Student: The target is the SpoIIAA-like protein from Rufibacter radiotolerans.

Its sequence: MPYANIYVDTNLQVIHVEWSGLVPSYIFRQTVTTALEHIQLRELYGCIYDLTNLKSIQQQDQEWLMHDVLPLLSNSTLRRIACLESPNQMGQLDMIDLVYCAGPTINFKFQYFEDVASALDWLGKGQKAASKYKVAQERSIMPFA

The starting minibinder: MIKWDKDNIVEYTYPDGKTAKFPVFKGIGITITGDDIIEIEVDKDDKLYVSVNGEEAKELKKV

Predicted structure:
Amino acid sequence: MPYANIYVDTNLQVIHVEWSGLVPSYIFRQTVTTALEHIQLRELYGCIYDLTNLKSIQQQDQEWLMHDVLPLLSNSTLRRIACLESPNQMGQLDMIDLVYCAGPTINFKFQYFEDVASALDWLGKGQKAASKYKVAQERSIMPFA
Amino acid sequence: MIKWDKDNIVEYTYPDGKTAKFPVFKGIGITITGDDIIEIEVDKDDKLYVSVNGEEAKELKKV
Repeated sequence: MPYANIYVDTNLQVIHVEWSGLVPSYIFRQTVTTALEHIQLRELYGCIYDLTNLKSIQQQDQEWLMHDVLPLLSNSTLRRIACLESPNQMGQLDMIDLVYCAGPTINFKFQYFEDVASALDWLGKGQKAASKYKVAQERSIMPFA
Repeated sequence: MIKWDKDNIVEYTYPDGKTAKFPVFKGIGITITGDDIIEIEVDKDDKLYVSVNGEEAKELKKV
């Protein structure tokens, strides 16, 4: 049974990270590290951090996210993170603390969403504001108006 | 065990016989099972490549 899935949509420039169930610390960190590598390698714009099916995150992993991961994300191409909240166990205080602590050092926007469709809409709006046309963004060799 | 079926779905079969399925799309799908990391990428020519645990990616033909 998979603990985590990562989906990279190179057309949308979005990475979607999701977990299911009780995830051991080493798997949680491996998943985040793998996602970071793809964000950096492919210069992705947006991320969906999907915690809806995650039963728990250990305190040490939350601290690791805040201290080690967040600075790397701030030093990446990522500009928007959409977080899908877990109804059961995501320490919303920890996510609020993460935003509070990272405010002066981050270069991305962070928002909570109830579903993937809302998150994708928000990520698309951010990317659309950075580009005039989808066709031009696909590096069309003839981007005539 | 990994196969790309006629419905454009990639199936990974675990040693216990259970399967995980995900649809193919232009992009990359990565599944982390605890024992394995399975990466599937569709390139610009719509060819599908599969890599298991960081080993050399191999092209997978649609069944």

Tutor: Every structure and binding outcome here is a computational prediction, and none comes from an assay.

Student: In the first round, does the binder substitution G29F favour binding or disfavour it?

Tutor: It is predicted to favour it greatly. G29, on the binder's fourth strand, only grazes target I6. Phenylalanine lays a ring against target N5 and Y7, probably burying surface that glycine leaves open. Binder T31 loses contact with target P2, but this design becomes the current lead.

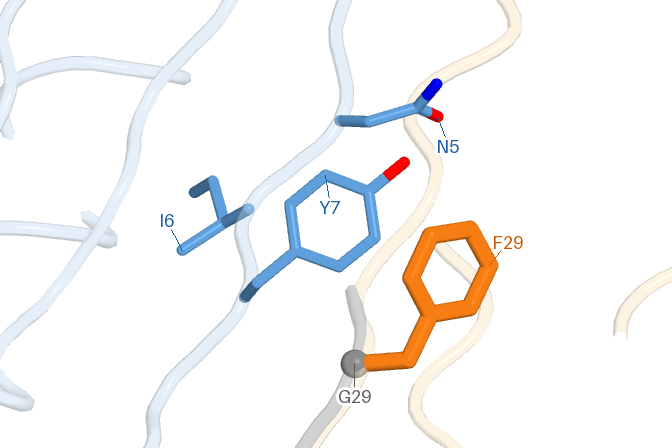
G29F beside target N5, I6 and Y7, with the old residue in gray, the new in orange and the target's in blue. Dashes in these pictures mark polar contacts in a single prediction; some don't hold up in repeat predictions, and the text doesn't count them.

Student: What does T31V+I32M do to the interaction?

Tutor: It loosens the modelled interaction sharply. On the fourth strand, binder T31 hydrogen-bonds to target N5, whereas valine has no hydroxyl and rests on target P2. Methionine keeps the backbone bonds at 32 but exchanges target I27 for I6 and T34. Binder F25 and T33 also lose contacts. This pair alone cannot tell us which substitution is responsible.

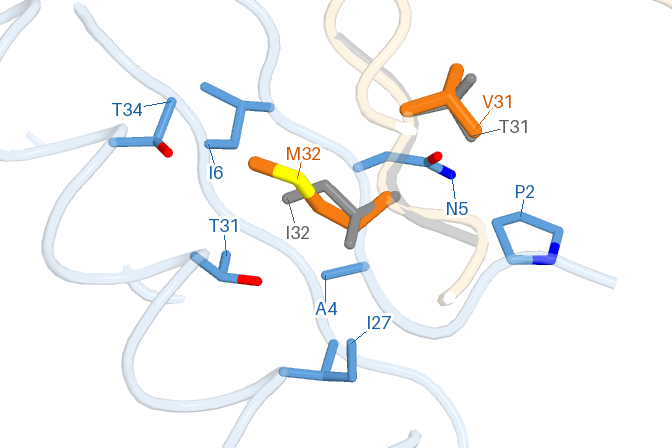
T31V+I32M among target P2, A4, N5, I6, I27, T31 and T34.

Student: Does F25K improve complementarity at the interface?

Tutor: No, predicted binding worsens. F25 reaches from a binder loop to cover target Y7, V8 and D9. Lysine finds no lasting partner, even with the acidic D9 nearby, and binder I32 parts from target I27. A broad ring seems to suit this patch better than a flexible, charged chain.

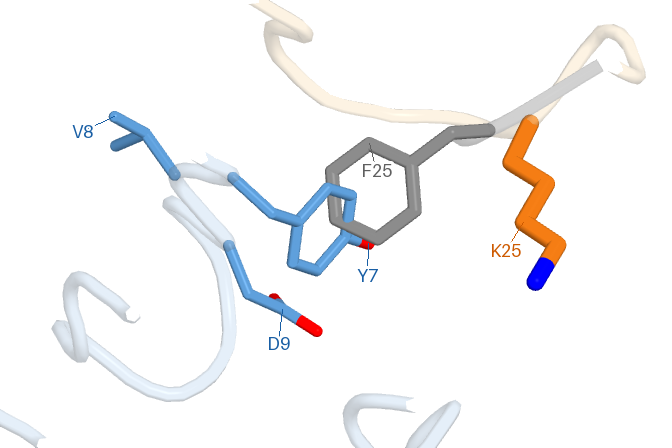
F25K near target Y7, V8 and D9.

Student: Does I28L+F29Y weaken or strengthen binding?

Tutor: It weakens predicted binding severely. In the current lead, I28 pairs its backbone with target V8 and nestles against V8, H38 and R42, while F29 covers target N5 and Y7. The variant cannot be placed reliably, so its contacts offer no explanation. Isoleucine's branching near the backbone may suit this strand better than leucine's shape, but tyrosine could contribute too.

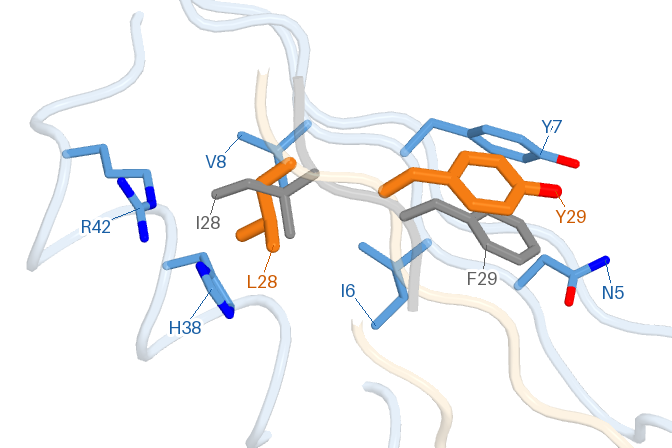
I28L+F29Y, overlaid on the earlier pose, with target N5, Y7, V8, H38 and R42.

Student: Is binding favoured or disfavoured by I32R+E39D?

Tutor: Heavily disfavoured, by prediction. Binder I32 lies against target A4, I27 and T31, while E39, on the fifth strand, just brushes target H38. No dependable arrangement emerges for the variant. A long, charged arginine in a largely nonpolar site is a plausible cause, though it is not tested alone.

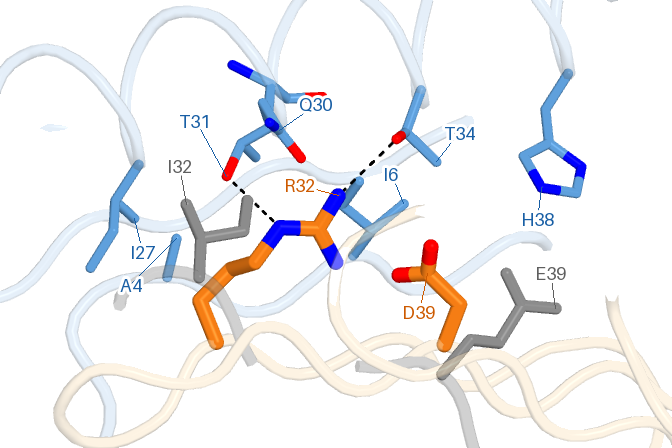
I32R+E39D with target A4, I27, T31 and H38.

Student: Say what F25I+I30E does to the interaction.

Tutor: It loosens the computed interaction drastically. Binder I30, on the fourth strand, shares backbone hydrogen bonding with target I6 and leans on I6 and H38. Glutamate would probably bury a charge there, while the loop also gives up its F25 ring. That remains inference, because the variant's position on the target is uncertain.

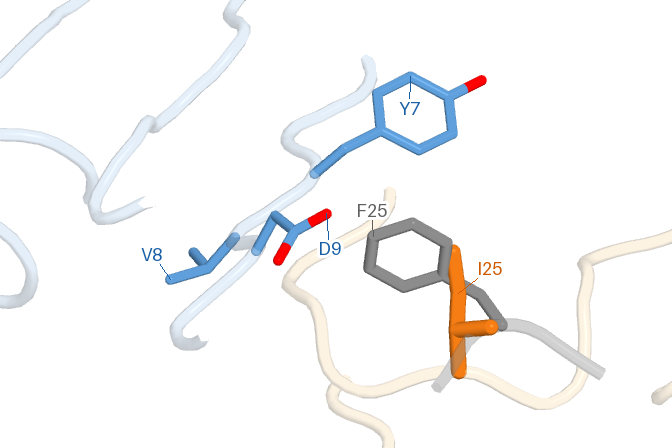
F25I, overlaid on the earlier pose, beside target Y7, V8 and D9.

Student: Does T31V alone make the surfaces fit better?

Tutor: No, modelled binding worsens. Valine resembles threonine in shape but cannot hydrogen-bond to target N5, and it only skims A4 and N5. Binder I32 loses its backbone bond to target Y3 and its packing against A4. New contacts from binder Y14 and P15 to target Y3 and M1 do not compensate. The hydroxyl may help keep the strands aligned.

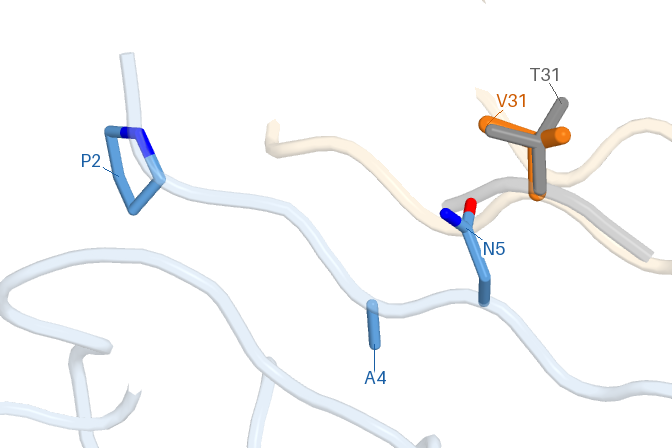
T31V beside target P2, A4 and N5.

Student: Is binding stronger or weaker with Y14L+F29Y?

Tutor: It is expected to be weaker. Y14, on the binder's second strand, rests against target M1 and hydrogen-bonds to its backbone, whereas leucine hardly reaches it. Tyrosine at 29 keeps target Y7 but loses N5, and binder F25 leaves its patch. Binder T31 regains target P2, apparently too little to offset these losses.

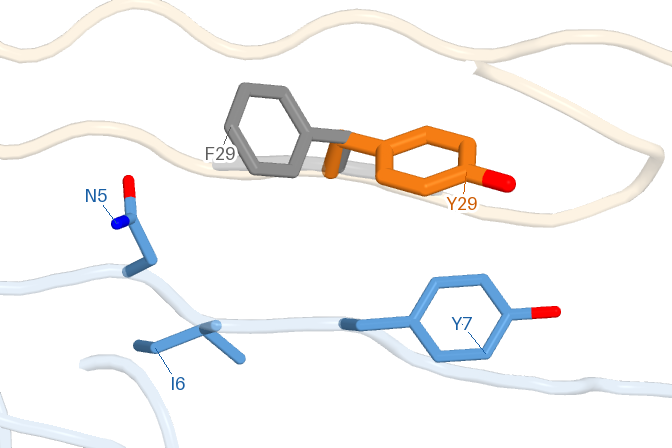
F29Y beside target N5, I6 and Y7.

Student: Does E39H favour binding or disfavour it?

Tutor: The prediction is that it disfavours it. Glutamate and histidine both make only glancing contact with target H38, so the contacts do not explain the decline. Removing a negative charge might matter, but that is conjecture.

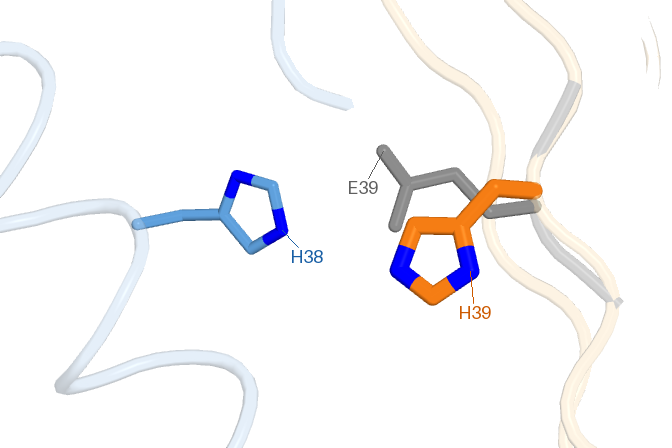
E39H next to target H38.

Student: What happens to the interaction with I30F?

Tutor: It is predicted to become far looser. Isoleucine fits against target I6 and H38, but with phenylalanine the binder has no convincing placement. The ring is probably too bulky for the space between the target's strand and helix, which suggests that being hydrophobic is not enough here.

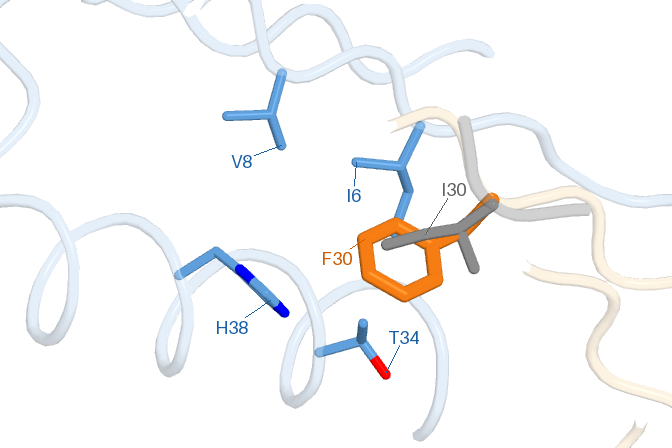
I30F among target I6, V8, T34 and H38.

Student: Does F25Y+I30L improve complementarity?

Tutor: No, computed binding worsens. Leucine preserves the backbone bond to target I6 and the packing on I6 and H38. Tyrosine, however, holds only target Y7, letting go of V8 and D9, and binder I32 shifts from target I27 and T31 toward I6. Either substitution could be behind that rearrangement.

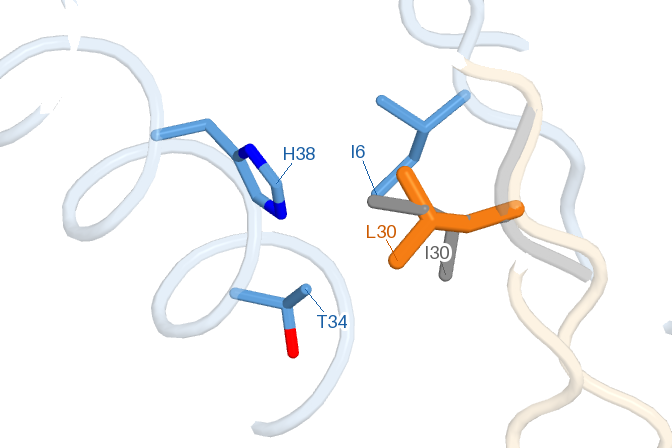
I30L with target I6, T34 and H38, the old binder overlaid on the new pose.

Student: Does Y14W+I30S weaken or strengthen binding?

Tutor: It weakens it greatly in the prediction. Tryptophan loses the hold that binder Y14 has on target M1. Serine retains the backbone bond to target I6 but seems too small and polar to pack against I6 and H38. Binder I32 gains target I6, and binder E39 hydrogen-bonds to target H38, without making up the difference.

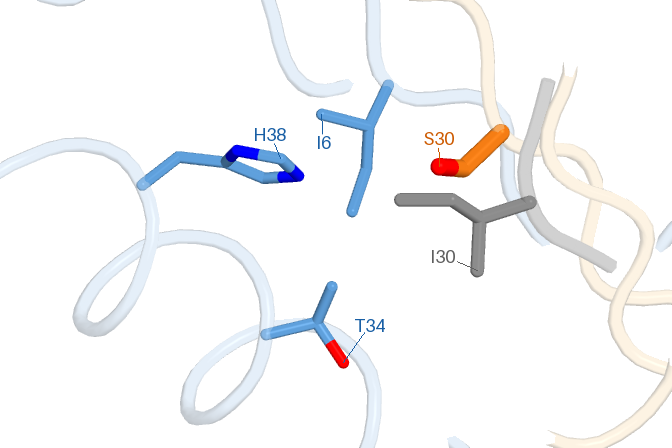
I30S near target I6, T34 and H38.

Student: Does I28Y+F29Y work for binding or against it?

Tutor: Strongly against, according to the prediction. The variant has no trustworthy bound position, so its contacts cannot be read. Tyrosine at 28 may crowd the space that isoleucine fills beside target V8, H38 and R42, although its effect cannot be separated from that of F29Y.

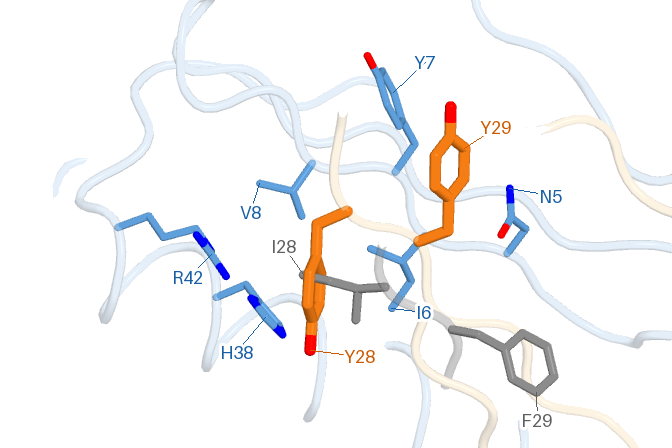
I28Y+F29Y with target N5, Y7, V8, H38 and R42.

Student: Tell me what F25Q+G34A does to the interaction.

Tutor: It loosens the predicted interaction. Glutamine, like lysine earlier, fails to settle on target Y7, V8 and D9. At binder loop position 34, alanine stays at the fringe of target Y3, Y26 and I27, just as glycine does. The missing ring is therefore the likelier cause.

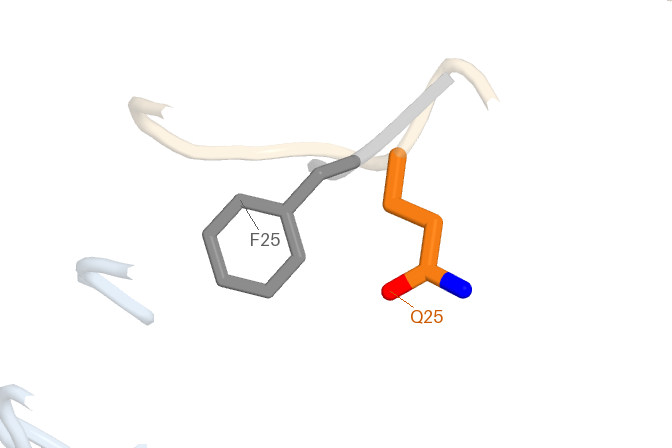
F25Q, with the old binder overlaid on the new pose and no target residue near enough to draw.

Student: Does I28E give a better match to the target?

Tutor: No, predicted binding is much worse. Glutamate might look like a partner for target R42, but it replaces a nonpolar side chain tucked against V8, H38 and R42. The complex becomes too uncertain to describe, plausibly because stripping water from that charge costs more than any pairing repays.

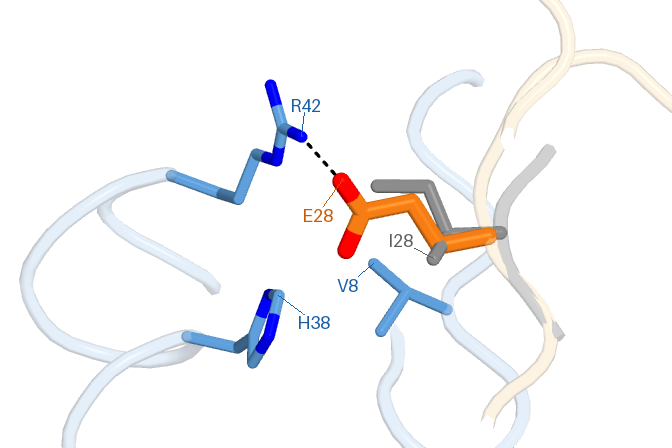
I28E beside target V8, H38 and R42.

Student: Does I28A+F29L strengthen binding or weaken it?

Tutor: It weakens modelled binding. Alanine keeps the backbone bond and packing with target V8 but falls short of H38 and R42. Leucine covers target Y7 without N5. Binder E41 forms a salt bridge with target R42, while binder Y14 stops packing against target M1. The smaller side chains probably bury too little surface.

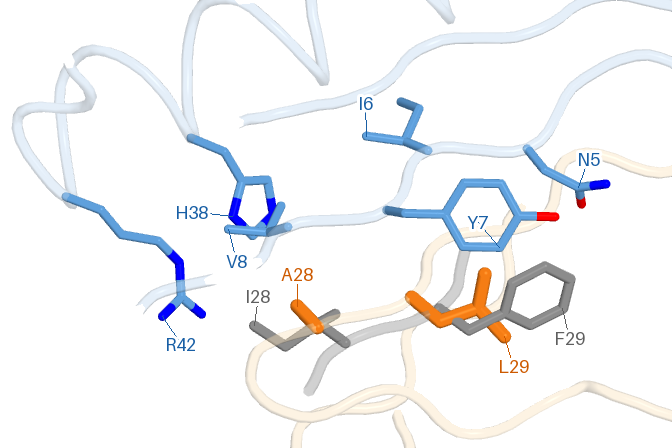
I28A+F29L with target N5, Y7, V8, H38 and R42.

Student: Does G34N favour or disfavour binding?

Tutor: Neither, it seems; predicted binding is about the same. Asparagine reaches from the loop to hydrogen-bond with target Y26, which glycine scarcely meets, but binder I32 loses target I27. Gain and loss may cancel. The current lead still carries only G29F.

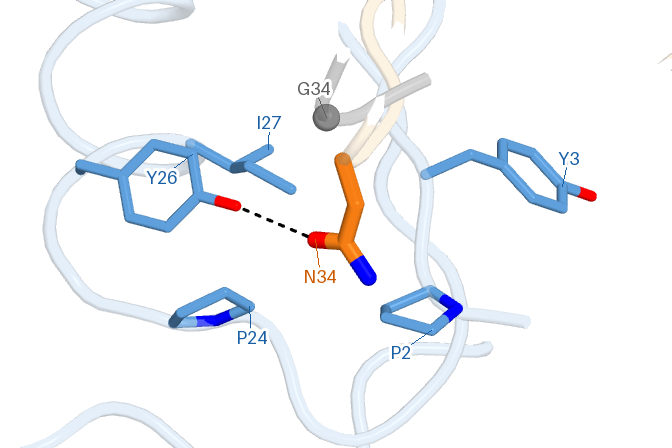
G34N near target Y3, Y26 and I27.

Student: What does T31S+I32M do to the interaction?

Tutor: It tightens the modelled interaction, and the pair joins G29F in the current lead. Serine keeps the hydrogen bond to target N5. Methionine retains the backbone bonds to target Y3 and A4 and the packing on target A4 and T31, trading I27 for T34. Binder Y14 and T33 no longer pack against target M1 and P2. Neither substitution earns the credit alone, but the much poorer T31V+I32M differs only at 31, which again suggests that the hydroxyl matters.

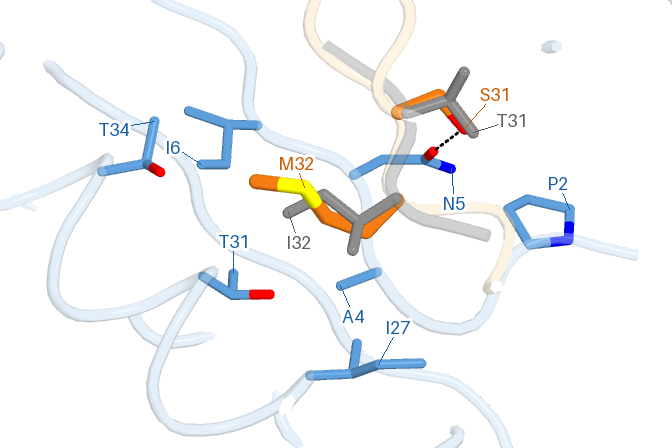
T31S+I32M among target A4, N5, I27, T31 and T34.

Student: Does S31V+G34A improve complementarity?

Tutor: No, predicted binding falls steeply. Valine gives up serine's hydrogen bond to target N5 and leans on P2. Alanine gains packing against target Y3 and a hydrogen bond from its backbone to Y26, yet these do not rescue the design. The lost hydroxyl is the likely cause, in line with the other valine variants.

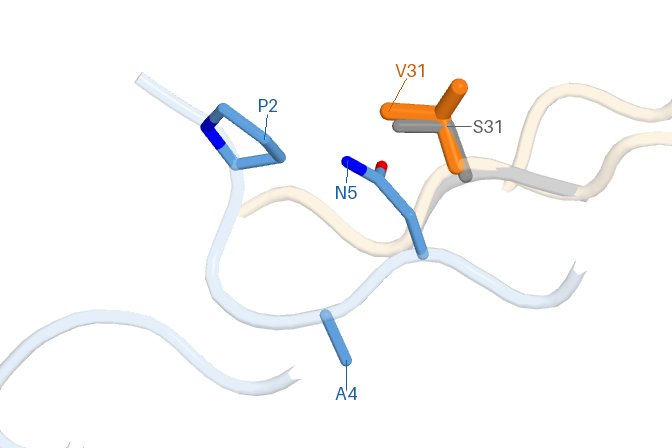
S31V beside target P2, A4 and N5.

Student: Which design is best overall?

Tutor: The one carrying G29F+T31S+I32M, which is predicted to bind far better than the start, with a confidently modelled interface.

Its sequence: MIKWDKDNIVEYTYPDGKTAKFPVFKGIFISMTGDDIIEIEVDKDDKLYVSVNGEEAKELKKV

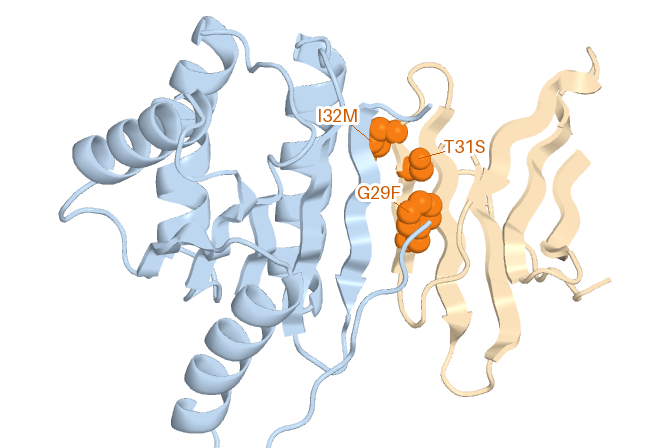
The final complex, with the target in pale blue, the binder in pale orange and the side chains changed by G29F+T31S+I32M as orange spheres.

Student: So what does this target want from a binder?

Tutor: The predictions favour a strand that pairs with the target's own, through backbone bonds from binder positions 28, 30 and 32 to target V8, I6, A4 and Y3. Toward the target's helix, they favour nonpolar side chains of fitting size: isoleucine at 28 and 30, and isoleucine or methionine at 32, the latter together with serine at 31. Binder I37 adds contact with target Q30.

Along the target's strand, they favour phenylalanine at 29 over N5 and Y7, phenylalanine at 25 over Y7, V8 and D9, and a small hydroxyl-bearing residue at 31 to bond with N5.

They argue against valine at 31, flexible polar chains at 25, histidine at 39, and charges or aromatic rings at 28 and 30, though some of that evidence comes from paired substitutions. Extra polar contacts at the edge are not predicted to make up for disturbing the central strand.